# Designing a nanobody against a bacterial GIY-YIG nuclease family protein

Target sequence: MVPCSPSVRPVRLDCVHRCCDRVFQVSDKYYVYILRAIGDPDRTYMGLTTDVDRRIAEHNSGSQMHTKRYVPWELLTYVVFSEKRKATDFEKYLKSSSGRAFMKKRLL

Starting nanobody sequence: QVQLQESGGGLVQAGGSLRLSCAASGSISDDYMMTWYRQAPGKQREWVATMDSDGNLYYASSVEGRFTLSRDNAKNTVYLQMNSLKPEDTAVYYCNLKELLDHYWGQGTQVTVSS

Predicted starting complex, target first:
Amino acid sequence: MVPCSPSVRPVRLDCVHRCCDRVFQVSDKYYVYILRAIGDPDRTYMGLTTDVDRRIAEHNSGSQMHTKRYVPWELLTYVVFSEKRKATDFEKYLKSSSGRAFMKKRLL
Amino acid sequence: QVQLQESGGGLVQAGGSLRLSCAASGSISDDYMMTWYRQAPGKQREWVATMDSDGNLYYASSVEGRFTLSRDNAKNTVYLQMNSLKPEDTAVYYCNLKELLDHYWGQGTQVTVSS
């Protein structure tokens, strides 16, 4: 039986049963993603999106000023957050000097 | 489970042509990249060409103008047309499919270009 509890958060998406539909709200997931240039593997790019597949396609289209020079890009890894603020804080951290060191040692 | 099968390799004289095929079977999303790599003995694997899910084509500078990617959507097959082949193109050619974070590899096909 799929668990459906009256204690479900009223604005959250993760109810899958009929008793949870009343409190259902679509919420996005927030992805802090890291790309690697296929032709230059030492080159990486990081960003934040709600749709990783769409965002990679945009980078590879050559329309994105910061990434167009090194197309094609592939997804290397991502971290997903349920709260936008945590994702934005993490992206900001990874762009700092200490965050870049963490990224190189733990994520890349 | 995705499986890839390369074919079309062989021995050819310099200046000649070959067409490699990479056929994919199994369940594949629409959002994948198909990449050709090559590896000569004792060397690191080298990127050759990539086709993304939108059909955009990317080539390494060493092969641009000589190699051409194409796709047959009905057969889930990507082709690498290799023209004006040089002895330096001698390698095992591997196709790679990347679907999100998953990589799938073929077994490779040998291309040998004699001078």

The site on this GIY-YIG nuclease family protein includes a helix bearing Asp53 and Asn60, a strand from Trp73 to Tyr78, and loop residues such as Ile38 and Pro72. The nanobody meets it with its framework and its three binding loops, CDR1 to CDR3. Numbering is sequential along each chain and follows no antibody scheme.

Every structure and binding outcome here is computed rather than measured. Each variant makes one change to the parent sequence, meaning the best nanobody so far, and only improvements are carried forward.

## The target's strand and nearby loops

Problem: Leu101 in CDR3 rests against target Leu75. Does serine in its place cost any binding?

Solution: Yes, predicted binding weakens. No reliable pose emerges, possibly because small, polar serine cannot replace leucine's hydrophobic contact.

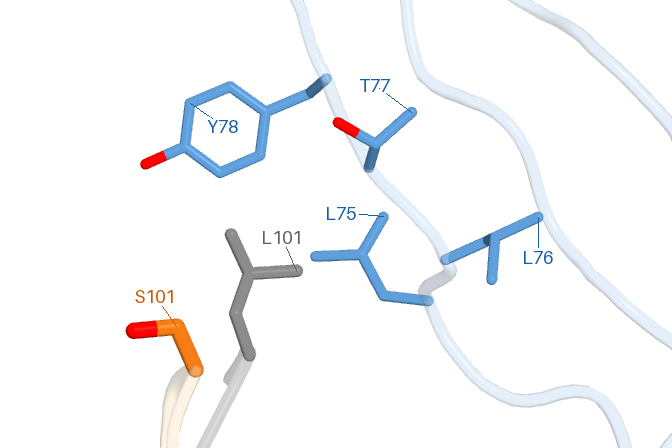
Serine (orange) in place of Leu101 (gray), overlaid on the parent pose, with target Leu75 to Tyr78 in blue. Dashes in these pictures mark polar contacts in a single prediction; the description keeps to bonds found in a majority of the models.

Problem: Thr50 in CDR2 lies against target Pro72. What's the verdict on phenylalanine in its place?

Solution: Unfavourable, with weaker predicted binding. The nanobody's placement becomes uncertain, and the ring may be too bulky here.

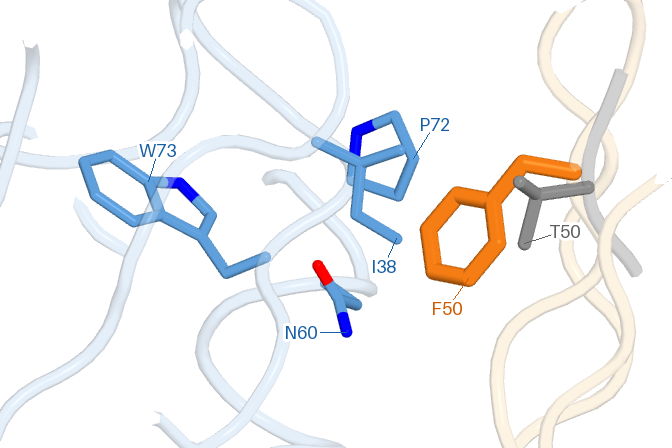
Phenylalanine in place of Thr50, overlaid on the parent pose near target Ile38 and Pro72.

Problem: Tyr58 in CDR2 hydrogen-bonds to the target's Asn60 backbone and contacts its Val71 and Pro72. What is the expected effect of asparagine in its place?

Solution: It is expected to diminish binding. No dependable complex is found. Asparagine probably lacks the reach and surface to do both of tyrosine's jobs.

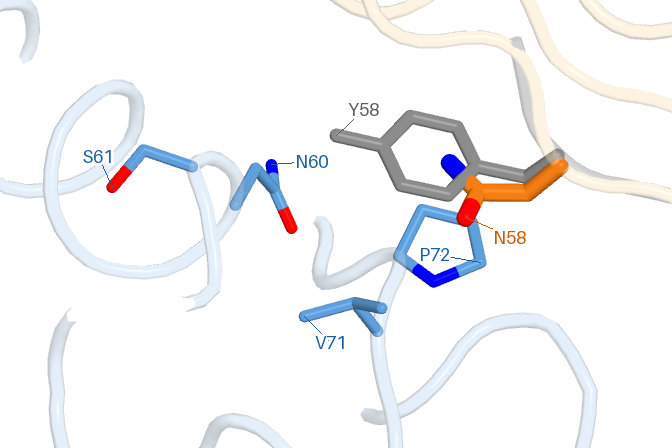
Asparagine in place of Tyr58, overlaid on the parent pose near target Asn60, Val71 and Pro72.

Problem: Lys98 in CDR3 lies along target Glu74 and hydrogen-bonds to the backbone of target Leu75. Does arginine in its place cost anything?

Solution: No cost; predicted binding holds. Arginine keeps those contacts, adding packing against Leu75 and a salt bridge to Glu74. The additions bring no clear gain, so Lys98 stays.

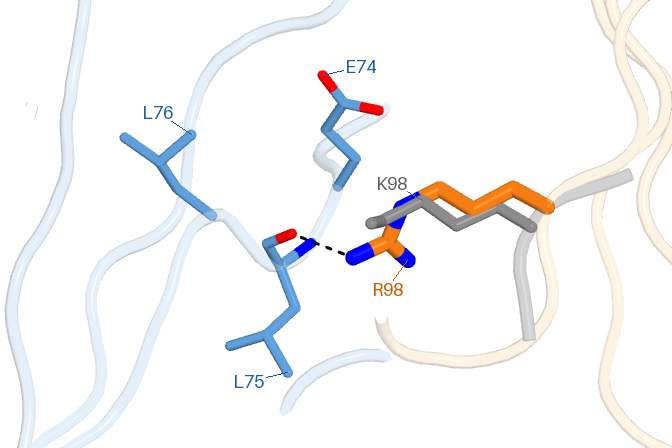
Arginine in place of Lys98, beside target Glu74 and Leu75.

Problem: Met33 in CDR1 leans on target Glu74. What's the verdict on isoleucine in its place?

Solution: Unfavourable: modelled binding declines. The pose is uncertain, and a branched side chain may fit less well than flexible methionine.

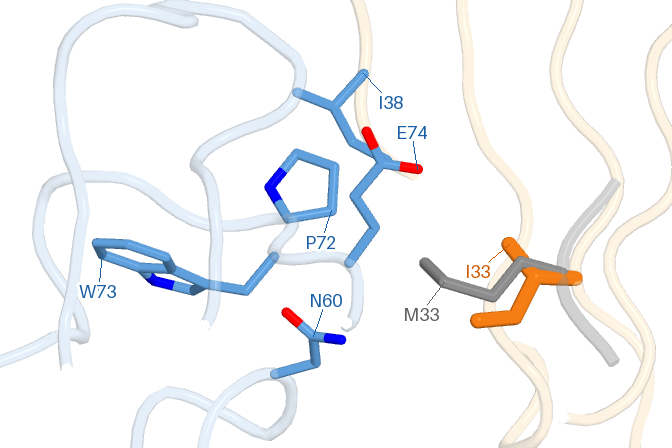
Isoleucine in place of Met33, overlaid on the parent pose near target Ile38 and Glu74.

Problem: Asp52 in CDR2 only grazes target Asn60. How is threonine in its place expected to affect binding?

Solution: It is expected to enhance binding, and joins the parent sequence. Thr52 makes no lasting target contact, but nanobody Met33 now reaches target Ile38, so the benefit may be indirect.

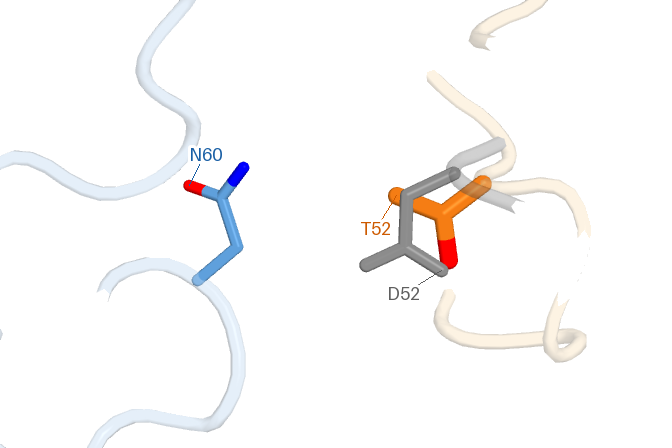
Threonine in place of Asp52, beside target Asn60.

## Around target Ile38, Pro72 and Leu75

Problem: Nanobody Met33 now touches target Ile38 and Glu74. Does leucine in its place cost any binding?

Solution: Yes, the predicted loss is large. No convincing pose remains. Leucine is similarly sized and hydrophobic, which suggests that shape matters.

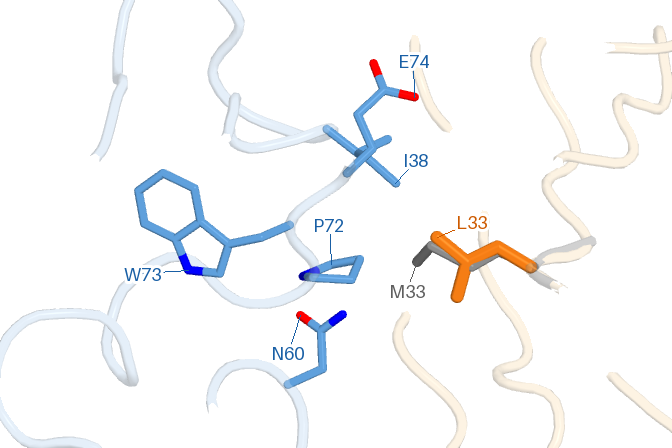
Leucine in place of Met33, overlaid on the parent pose near target Ile38 and Glu74.

Problem: What's the verdict on valine in place of Met33, against the same two target residues?

Solution: Strongly unfavourable, with far weaker predicted binding. The pose is again unreliable. Together, isoleucine, leucine and valine suggest a need for methionine's unbranched reach.

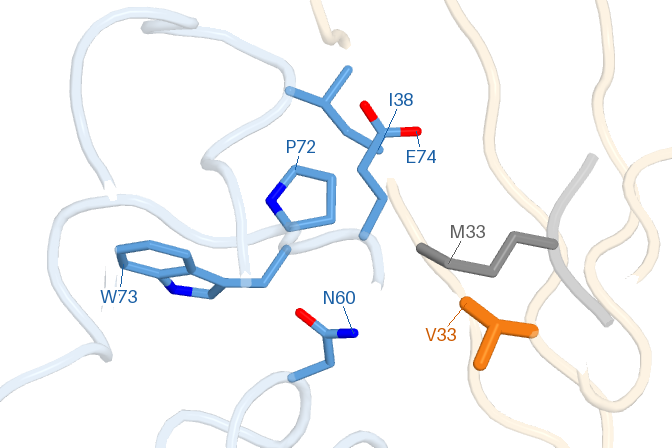
Valine in place of Met33, with target Ile38 and Glu74.

Problem: What is the expected effect of phenylalanine in place of Leu101, which contacts target Leu75?

Solution: It is expected to diminish binding greatly. No trustworthy pose appears. Since serine also fares poorly, both size and hydrophobicity probably count here.

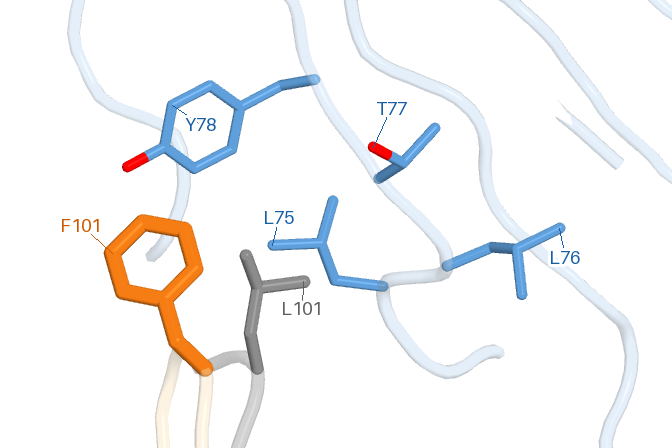
Phenylalanine in place of Leu101, overlaid on the parent pose near target Leu75 and Tyr78.

Problem: Thr35 in CDR1 just brushes target Ile38. Does alanine in its place cost anything?

Solution: Yes, computed binding falls sharply, and the placement becomes doubtful. So slight a contact does not explain the loss.

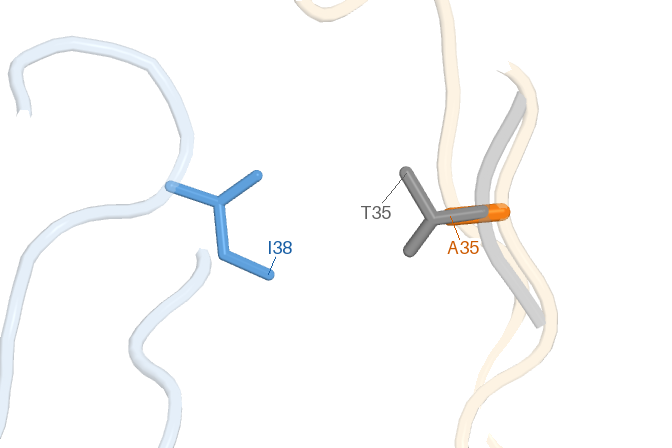
Alanine in place of Thr35, overlaid on the parent pose near target Ile38.

Problem: What's the verdict on isoleucine in place of Thr50, which sits against target Pro72?

Solution: Very unfavourable: predicted binding is much weaker. As with phenylalanine, no reliable pose results, suggesting that this position needs threonine's small size or its hydroxyl.

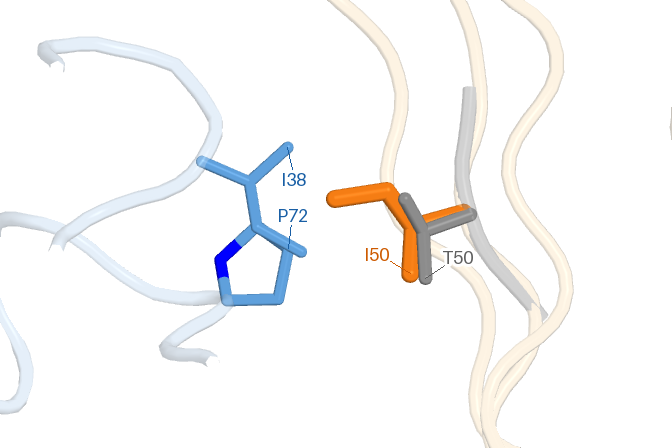
Isoleucine in place of Thr50, overlaid on the parent pose near target Ile38 and Pro72.

Problem: Nanobody Lys98 contacts target Glu74 and Leu75, hydrogen-bonding to the latter's backbone. What should we expect from asparagine in its place?

Solution: Binding is expected to drop steeply. The complex cannot be placed with confidence. Asparagine lacks the length and positive charge shared by lysine and arginine, and either could matter.

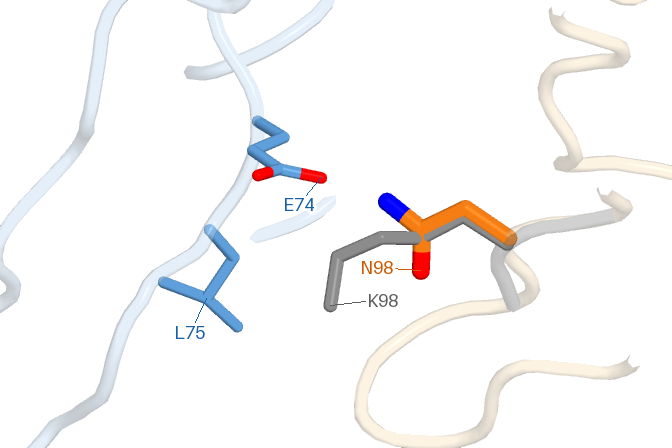
Asparagine in place of Lys98, overlaid on the parent pose near target Glu74 and Leu75.

## The target's helix around Asp53

Problem: Asp31 in CDR1 presses against target Asp53, bringing two negative charges together. Does asparagine in place of Asp31 cost any binding?

Solution: No, it gains predicted binding and enters the parent sequence. Asn31 still touches Asp53, probably relieving repulsion while keeping nearly the same shape.

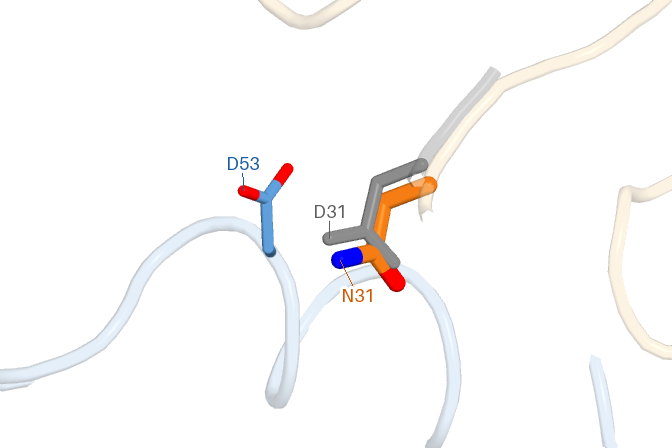
Asparagine in place of Asp31, beside target Asp53.

Problem: Leu100 in CDR3 rests on target Leu75. What's the verdict on tyrosine in its place?

Solution: Neutral. Modelled binding is about the same, so Leu100 stays. Tyrosine touches target Leu75 and Tyr78. Elsewhere, nanobody Asn31 trades packing for a hydrogen bond to target Asp53, Lys98 gains a salt bridge to target Glu74, and Met33 loses a contact with target Trp73. These shifts may cancel out.

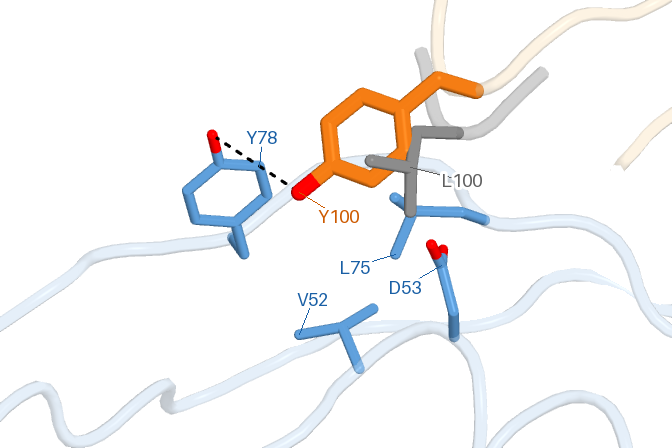
Tyrosine in place of Leu100, with target Val52, Asp53, Leu75 and Tyr78.

Problem: Glu99 in CDR3 has no consistent target contact. What is the expected effect of arginine in its place?

Solution: It is expected to enhance binding, and is carried forward. Arg99 forms a salt bridge with target Asp53, while nanobody Asn31 gains a hydrogen bond to that residue and touches target Ala57. Nanobody Met33 loses target Trp73, and Lys98 loses its bond to the target backbone. Replacing an acid with a partner for Asp53 probably outweighs those losses.

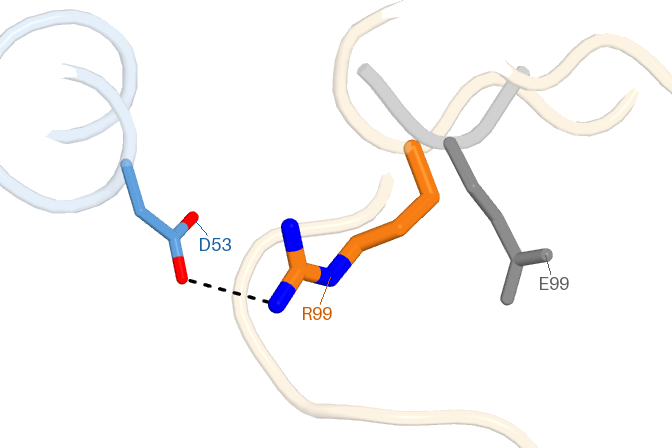
Arginine in place of Glu99, beside target Asp53.

Problem: Nanobody Leu100 now nestles against target Val52, Asp53 and Leu75. Does methionine in its place cost anything?

Solution: No cost; computed binding holds. Methionine touches the same residues and seems an equivalent hydrophobic filler. The parent sequence keeps leucine.

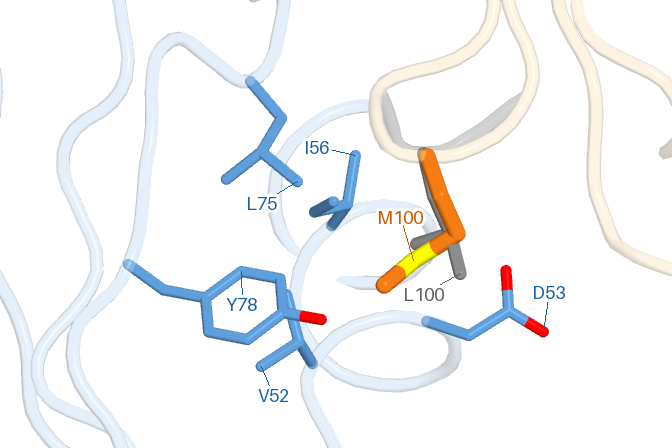
Methionine in place of Leu100, with target Val52, Asp53 and Leu75.

Problem: What's the verdict on tyrosine in place of Arg99, the salt-bridge partner of target Asp53?

Solution: Neutral, with predicted binding essentially unchanged, so Arg99 stays. Tyrosine lies against Asp53 and hydrogen-bonds to it, suggesting that a positive charge is optional.

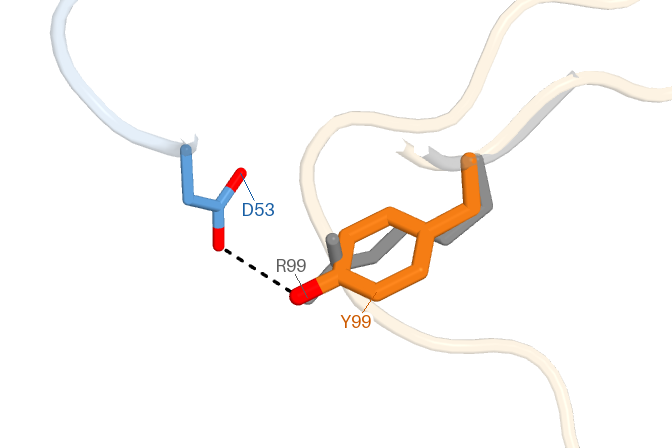
Tyrosine in place of Arg99, beside target Asp53.

Problem: Nanobody Asn31 touches target Asp53 and Ala57, hydrogen-bonding to the former. What is the expected effect of lysine in its place?

Solution: Little or no effect is expected, and Asn31 stays. Lysine only skims Asp53, while nanobody Thr52 gains contact with target Asn60. Avoiding a negative charge at position 31 may matter more than any particular contact.

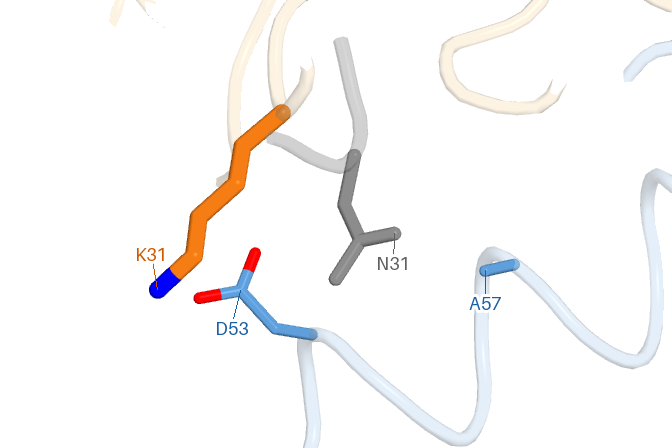
Lysine in place of Asn31, with target Asp53 and Ala57.

Problem: Nanobody Arg99 pairs with target Asp53. Does lysine in its place cost any binding?

Solution: No, predicted binding holds. Lysine preserves the salt bridge, which probably explains the similar result. The parent sequence keeps arginine.

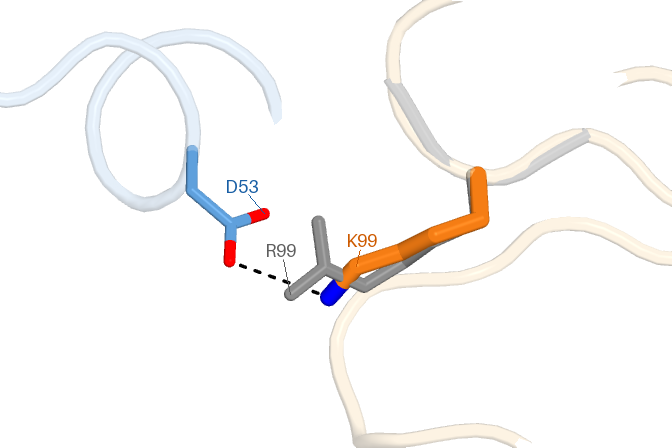
Lysine in place of Arg99, beside target Asp53.

## The whole interface

The best design has asparagine in place of Asp31, threonine in place of Asp52 and arginine in place of Glu99. It is predicted to bind far better than the starting nanobody, and its interface is modelled with confidence.

Final sequence: QVQLQESGGGLVQAGGSLRLSCAASGSISDNYMMTWYRQAPGKQREWVATMTSDGNLYYASSVEGRFTLSRDNAKNTVYLQMNSLKPEDTAVYYCNLKRLLDHYWGQGTQVTVSS

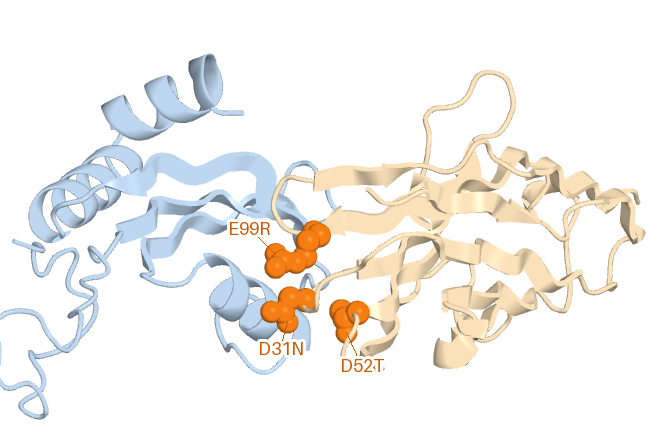
The final complex, with the target pale blue, the nanobody pale orange and the changed side chains as orange spheres.

Around target Ile38 and Pro72, the predictions favour a nanobody with unbranched Met33, small Thr35 and Thr50, and aromatic Tyr58. Framework Tyr37 and Trp47 also make contact here, though neither is varied. Along the target strand, the predictions favour a long, positive side chain at nanobody position 98 and leucine at 101, while 100 accepts leucine, methionine or tyrosine.

Facing target Asp53, they favour asparagine or lysine at nanobody position 31 and a long hydrogen-bond donor at 99, whether arginine, lysine or tyrosine. They argue against the starting acidic residues at nanobody positions 31, 52 and 99, and against branching at 33, larger hydrophobic groups at 50, shorter side chains at 35, 58 and 98, and serine or phenylalanine at 101.